# Mutating a nanobody against a Staphylococcus carnosus ATPase

The target was a T2SS/T4P/T4SS family ATPase from Staphylococcus carnosus.

Target sequence: MKRLLDTILTDAISKNVSDIHFIPIEKEVIIKFRIHDDLINYDNIEILTYLKLLTFMKFQAVLDVSNYHQAQSGQTTFKHQKLYNLRVSTLPLSLGIESCVIRLSPQYFYQDTDRDGPKHFYHLMNKKQGLILFTGPTGVL

Starting nanobody, numbered sequentially: DVQLQASGGGSVQAGGSLRLSCVASQNNIAGFNVGWYRQVPGSQRERVALILGSAPQYAGSVEGRFTISRDNAKNSIYLQMNNLKPEDSAVYYCRAIYGREYWGQGTQVTVSS

Folding the sequences together gives this model.
């Protein structure tokens, strides 16, 4: 399960994805990537594979694996070139099945700069962490 | 748009092997997820194998006997099928997806007892 999750996360990072949605439908689970304002079909996996993956994600995010009756949210990290925060959120559906969303946000390391052009950008980053969740792996914002 | 051309099907005795190929044209599929599906007349098309990113996944009925692979330099997808059984007889379709879904025309596999 770790290898499968790492593959999905790495591919999502390479495509500048903000959210990964796991949507169970009957015997399959649809995986969608959110890229800016669009939800793009990434692929489908079998429900049994998803249930194992979900258990692994709950362990990683310190969720209650035995609780599938209440919405849960937790956090973990993932490193690919740089460190990312992962917010794992689960939502009960029916028949003991849950949907899941992984929100990816890069951990941003502030540098003290005194340039006016980027200065307003740095002030926004200092005020609201969520406004900088799309920071690239290297280079300038 | 992507066009997929499947080949490598045929007739083989039980216990035999076949290698299916699927060549993409008109566009590169290196960033796509790819898979093989099969269909028996009168039944729904079923997933056989897929590569999700770089992680191969298999249906339980073919795990350990089939191997999916890809060669991005040749814009191609493969399915190595070993220890074939009569139950594996079907039309096999390749698929590539990223936002949109593209299907090959299918190739017939027939396994005799």
């Amino acid at each position: 399960m770790k290898r499968l999750l790492d593959t999905i996360l790495t591919d999502a990072i390479s495509k500048n994805v903000s959210d990964i949605h796991f949507i169970p439908i009957e015997k399959e689970v649809i995986i969608k990537f959110r890229i800016h304002d669009d939800l793009i079909n990434y692929d489908n996996i079998e429900i049994l594979t998803y249930l194992k993956l979900l258990t692994f994600m709950k362990f990683q995010a310190v969720l209650d694996v035995s609780n599938y009756h209440q919405a849960q949210s937790g956090q973990t990290t993932f490193k690919h070139q740089k460190l990312y925060n992962l917010r794992v959120s689960t939502l009960p559906l029916s028949l003991g099945i849950e949907s899941c969303v992984i929100r990816l946000s890069p951990q941003y390391f502030y540098q003290d700069t005194d340039r006016d052009g980027p200065k307003h950008f740095y002030h926004l980053m200092n005020k609201k962490q969520g406004l900088i969740l799309f920071t690239g792996p290297t280079g300038v914002l | 748009d992507v066009q997929l051309q499947a080949s490598g099907g045929g007739s083989v005795q039980a216990g035999g092997s076949l290698r299916l190929s699927c060549v993409a044209s008109q566009n590169n599929i290196a960033g796509f997820n790819v898979g093989w599906y099969r269909q028996v007349p009168g039944s729904q098309r079923e997933r056989v194998a897929l590569i999700l990113g770089s992680a191969p996944q298999y249906a339980g009925s073919v795990e350990g006997r089939f191997t999916i692979s890809r060669d991005n330099a040749k814009n191609s997808i493969y399915l190595q099928m070993n220890n074939l059984k009569p139950e594996d007889s079907a039309v096999y379709y390749c698929r590539a997806i990223y936002g949109r879904e593209y299907w090959g025309q299918g190739t017939q596999v027939t396994v005799s007892s």

All structures and effects described here were computed, not measured by experiment.

## Step 1. I51H/A59K

The binder bearing I51H/A59K was predicted to hold the target less well than the parent sequence, here the starting nanobody. In CDR2, Ile51 had made no steady target contact, and Ala59 had only grazed target Glu46. The variant had no reliable pose, so contacts could not explain the loss.

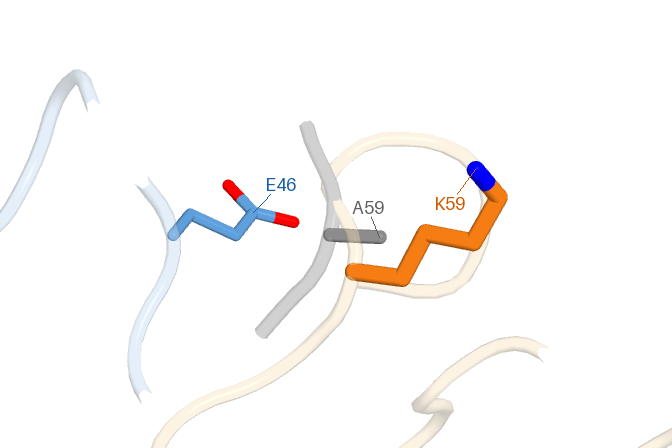
A59K near target Glu46, with the old side chain gray, the new one orange and target residues blue. These views use one predicted model apiece and draw its polar contacts as dashes; a bond that most other predictions lack is treated as absent in the text.

## Step 2. G53A

G53A destabilized the modelled complex. Gly53 of CDR2 had lain lightly against target Thr7, Asp11 and Tyr42. Even a methyl group may have crowded this spot, although the variant's placement was too uncertain to tell.

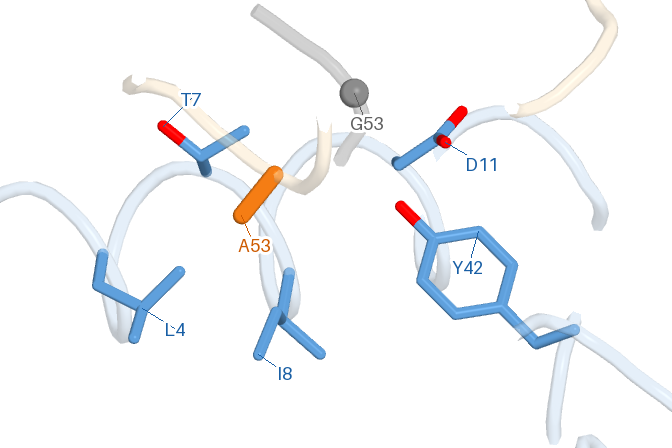
G53A overlaid on the parent pose, near target Thr7, Asp11 and Tyr42.

## Step 3. R95G/Y98Q

R95G/Y98Q was flagged as probably looser than the parent sequence. In CDR3, Arg95 had formed a salt bridge with target Asp43, and Tyr98 had rested against target Lys15. Glycine cannot pair with a charge, but with simultaneous mutations and no dependable pose, neither could be singled out.

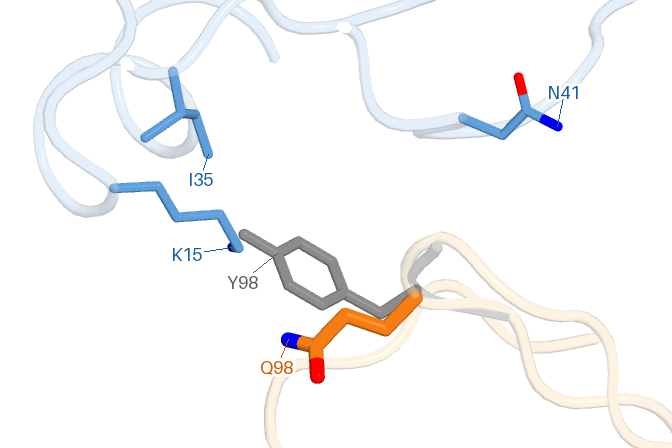
Y98Q overlaid on the parent pose, near target Lys15, Ile35 and Asn41.

## Step 4. G53K

According to the prediction, the G53K variant bound worse than the parent sequence. Lysine might have paired with target Asp11, yet no convincing pose emerged. Since alanine had also fared poorly, binder position 53 probably needed glycine's small size or backbone flexibility.

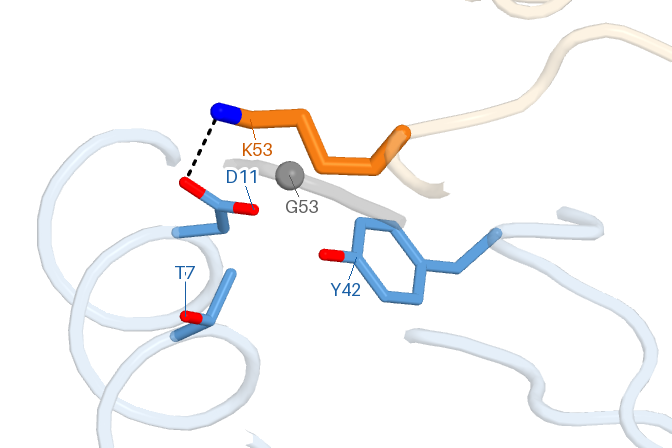
G53K near target Thr7, Asp11 and Tyr42.

## Step 5. N33Y

The modelled interface after N33Y was plausibly less stable. Asn33 of CDR1 had hydrogen-bonded to the backbone of target Tyr42 and nestled against that residue and Asp43. The variant could not be placed reliably, but tyrosine was perhaps too large to reproduce this fit.

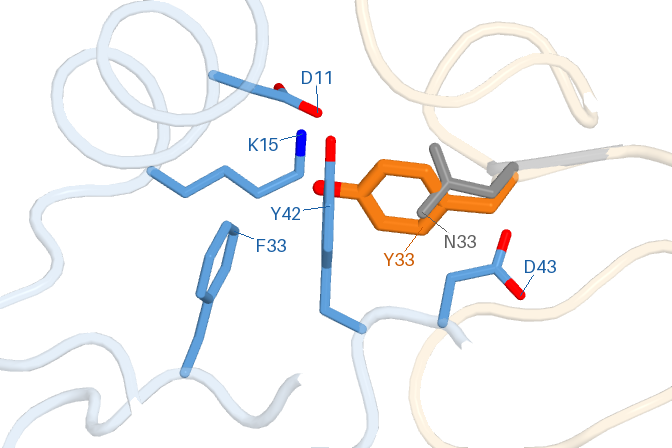
N33Y overlaid on the parent pose, near target Lys15, Tyr42 and Asp43.

## Step 6. S54N/I97T

With S54N/I97T in place, predicted binding fell. Ser54 of CDR2 had merely brushed target Arg3 and Thr7, while Ile97 of CDR3 had leaned on target Asn41. Threonine offers less nonpolar surface than isoleucine, but without a trustworthy pose or separate variants, the cause remained open.

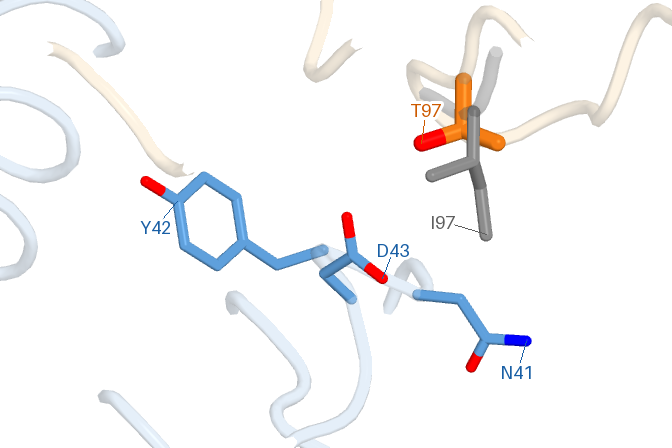
I97T near target Asn41, Tyr42 and Asp43.

## Step 7. L50Q

The binder bearing L50Q was predicted to hold the target far better than the parent sequence. Leu50 of CDR2 had scarcely reached target Asp43 and Asn44, whereas glutamine hydrogen-bonded to Asp43 and to the Asn44 backbone. Its amide, which can both donate and accept hydrogen bonds, apparently suited this polar strand.

Elsewhere, binder Arg47 settled against target Ile45, and binder Ser54 gained a hydrogen bond to target Thr7. This variant became the parent sequence.

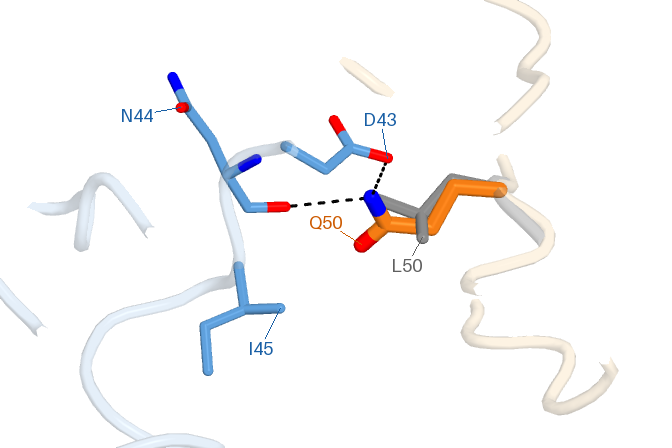
L50Q near target Asp43, Asn44 and Ile45.

## Step 8. A55Y/Y98N

A55Y/Y98N stabilized the modelled complex. In CDR2, Ala55 had touched Leu4 and Thr7 of a target helix, and the larger tyrosine lay against Arg3 and Leu4. In CDR3, Asn98 replaced the packing of Tyr98 against target Lys15 and Ile40 with a hydrogen bond to Lys15.

Binder Leu52 also reached target Ile45, while the bond from binder Ser54 to target Thr7 disappeared. Either mutation could have supplied the gain, and both were carried forward.

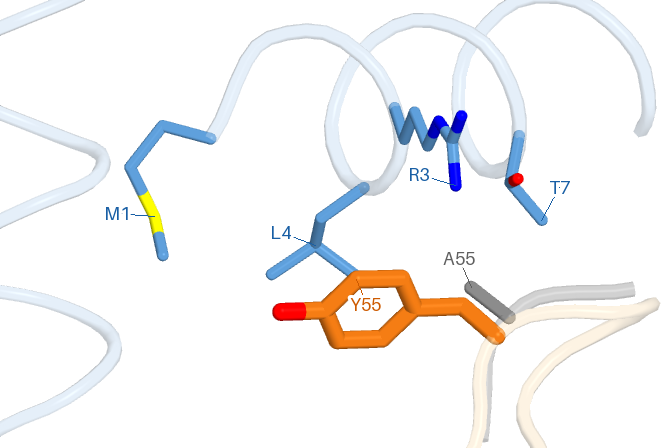
A55Y near target Arg3, Leu4 and Thr7.

## Step 9. Q57L

Q57L was flagged as probably tighter than the parent sequence. Gln57 of CDR2 had hydrogen-bonded to target Thr49, whereas leucine packed against both Thr49 and Leu4. Burying nonpolar surface between these helical residues seemed to be worth more than the bond.

Binder Arg47 gained a hydrogen bond to the target Asn44 backbone, binder Leu52 traded target Ile45 for Ile8, and binder Asn98 lost its bond to target Lys15. Leu57 joined the parent sequence.

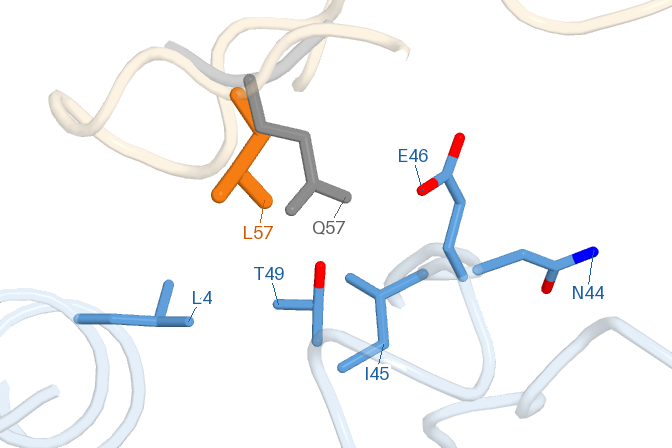
Q57L near target Leu4, Ile45 and Thr49.

## Step 10. S54T/I97L

According to the prediction, the S54T/I97L variant bound much like the parent sequence, which was retained. Binder Thr54, like serine, only skimmed target Thr7. Binder Ile97 had contacted target Asn41 and Asp43, while leucine contacted Tyr42 and Asp43.

Other shifts may have offset one another. Binder Leu52 and Asn98 regained target Ile45 and Lys15, respectively, but binder Asn33 lost its packing against target Asp43, and binder Arg47 its bond to target Asn44.

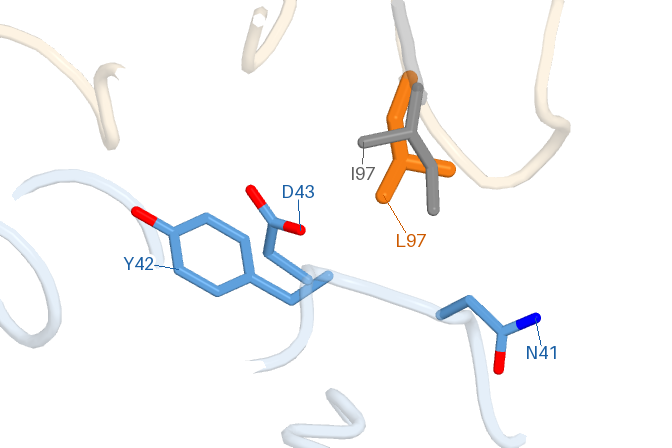
I97L, from S54T/I97L, near target Asn41, Tyr42 and Asp43.

## Step 11. I97L

The modelled interface after I97L alone was plausibly as stable as before. Leucine again exchanged target Asn41 for Tyr42 while keeping Asp43, suggesting that either isomer covered the strand adequately. Ile97 was retained.

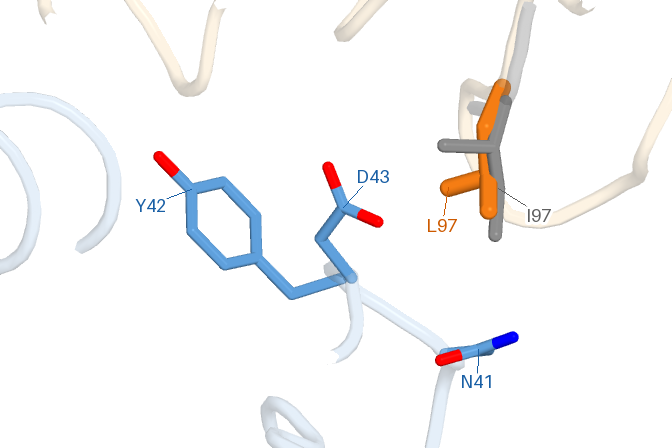
I97L near target Asn41, Tyr42 and Asp43.

## Step 12. G99E

With G99E in place, predicted binding stayed about level. The backbone of this CDR3 residue kept its hydrogen bond to the target Asn41 backbone, an interaction that needs no particular side chain. Glutamate added contact with target Ile40 without evident benefit and was not adopted.

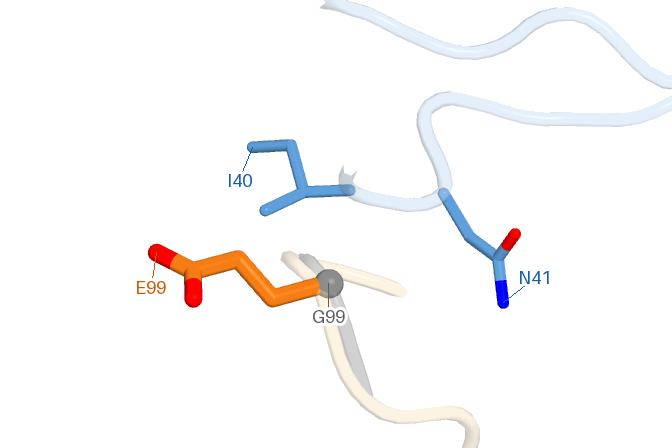
G99E near target Ile40 and Asn41.

## Step 13. I97L/R100I

The binder bearing I97L/R100I was predicted to hold the target about as well as the parent sequence. Leu97 packed as in step 11, and neither arginine nor isoleucine at CDR3 position 100 steadily touched the target. Binder Arg47 lost its bond to target Asn44 at no apparent net cost. Neither mutation was kept.

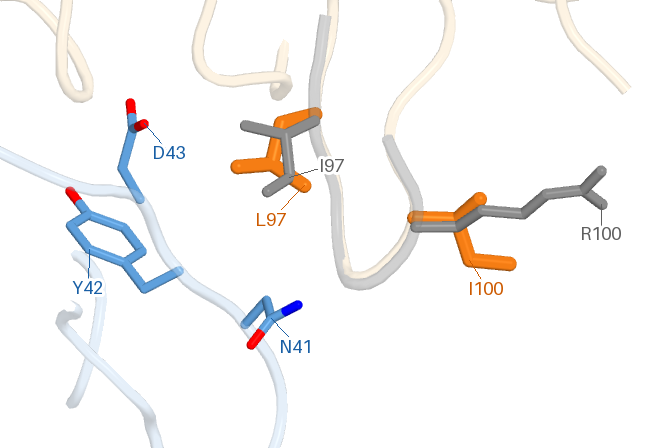
I97L/R100I, shown with target Asn41, Tyr42 and Asp43.

## Step 14. N33Y

N33Y, now made in the current parent sequence, greatly destabilized the modelled complex. Tyrosine hydrogen-bonded to target Lys15 and lay against Lys15 and Tyr42, and binder Arg47 gained packing against target Asn44. However, the bond to the target Tyr42 backbone and the contact with Asp43 were lost. Together with step 5, this suggested that asparagine's compact fit to the strand mattered more than the new contacts.

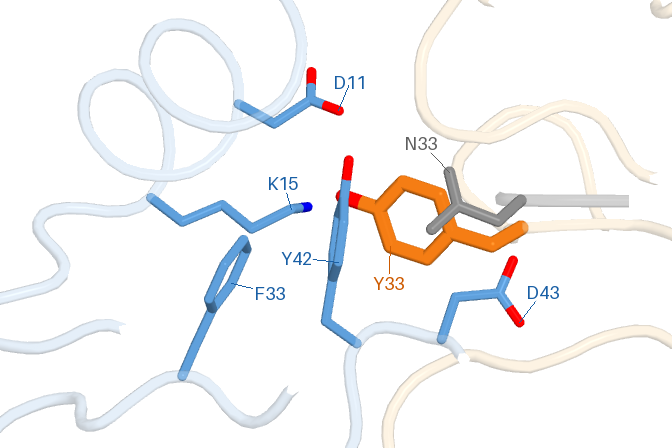
N33Y near target Lys15, Tyr42 and Asp43.

## Step 15. L57V

L57V was flagged as probably looser than the parent sequence. The shorter valine lost target Leu4 and hardly reached Thr49, so it seemed too small to span them. Binder Leu52 also left target Ile8 and Tyr42 for Ile45.

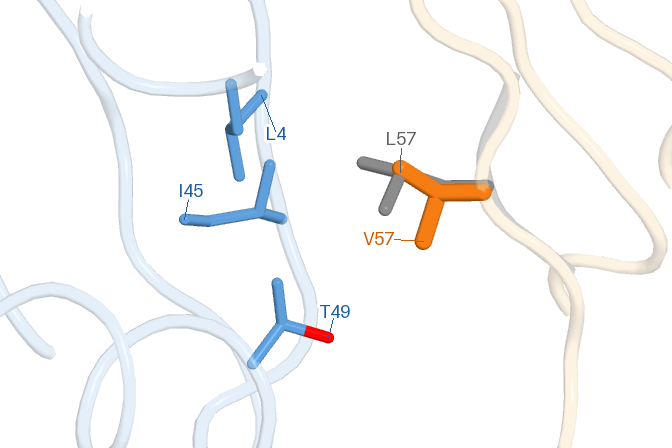
L57V near target Leu4, Ile45 and Thr49.

## Step 16. L57I

According to the prediction, the L57I variant bound about as well as the parent sequence. Isoleucine gave up target Thr49 but, unlike valine, still reached Leu4, which pointed to Leu4 as the more important partner. Leu57 was retained.

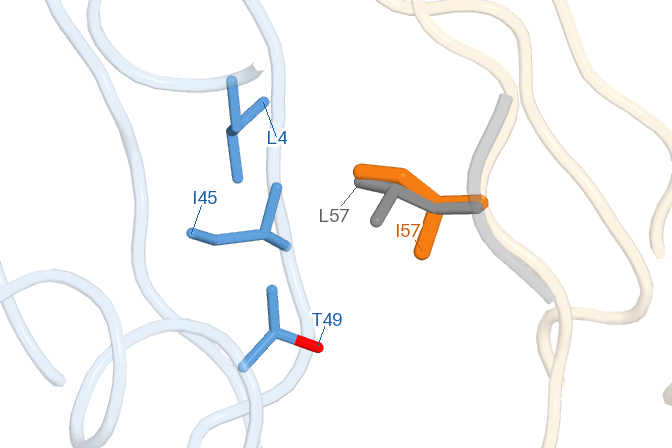
L57I near target Leu4, Ile45 and Thr49.

## Step 17. G31E/S54T

The modelled interface after G31E/S54T was plausibly as stable as before. Like the glycine it replaced, Glu31 of CDR1 only grazed target Lys15, and it formed no salt bridge. Binder Thr54 remained marginal to target Thr7. The parent sequence stood.

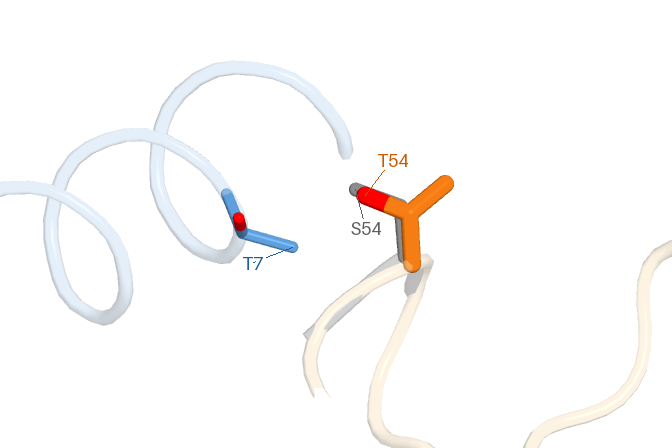
S54T near target Thr7.

## What the target wants from a binder

The best design came from step 9 and carried L50Q/A55Y/Q57L/Y98N. It had a confidently modelled interface and was predicted to bind far better than the starting nanobody.

Final sequence: DVQLQASGGGSVQAGGSLRLSCVASQNNIAGFNVGWYRQVPGSQRERVAQILGSYPLYAGSVEGRFTISRDNAKNSIYLQMNNLKPEDSAVYYCRAINGREYWGQGTQVTVSS

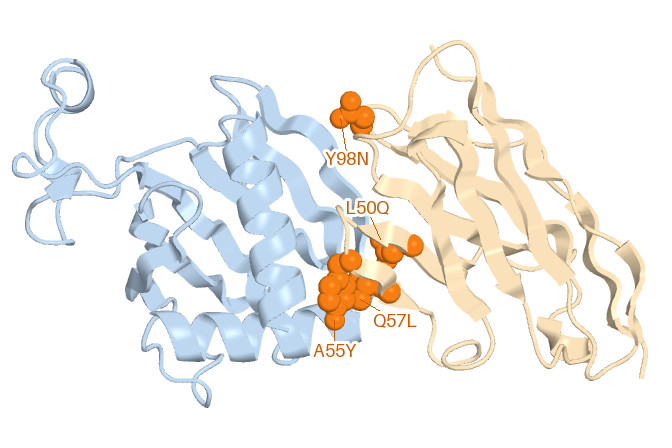
The final complex, with the target pale blue, the binder pale orange and side chains differing from the start as orange spheres.

Along the target strand from Asn41 to Ile45, the predictions favored polar partners of matching reach. Binder Gln50, the source of the largest gain, bonded to Asp43 and the Asn44 backbone, and binder Asn33 bonded to the Tyr42 backbone. Binder Arg95 and framework Arg47 formed salt bridges with target Asp43 and Glu28, respectively. Isoleucine or leucine served at binder position 97, and position 99 made its backbone bond as either glycine or glutamate.

Against the target helices, the predictions favored nonpolar bulk: leucine or isoleucine at binder position 57, reaching target Leu4. Binder Leu52 covered target Ile8, Tyr42 and Asp43, and binder Tyr55 covered target Arg3, Leu4 and Thr7, although Tyr55 was never tested apart from Y98N.

The predictions argued against tyrosine at binder position 33, alanine or lysine in place of Gly53, and shortening Leu57 to valine. The mutations tried at the peripheral binder positions 31, 54 and 100 offered no predicted advantage.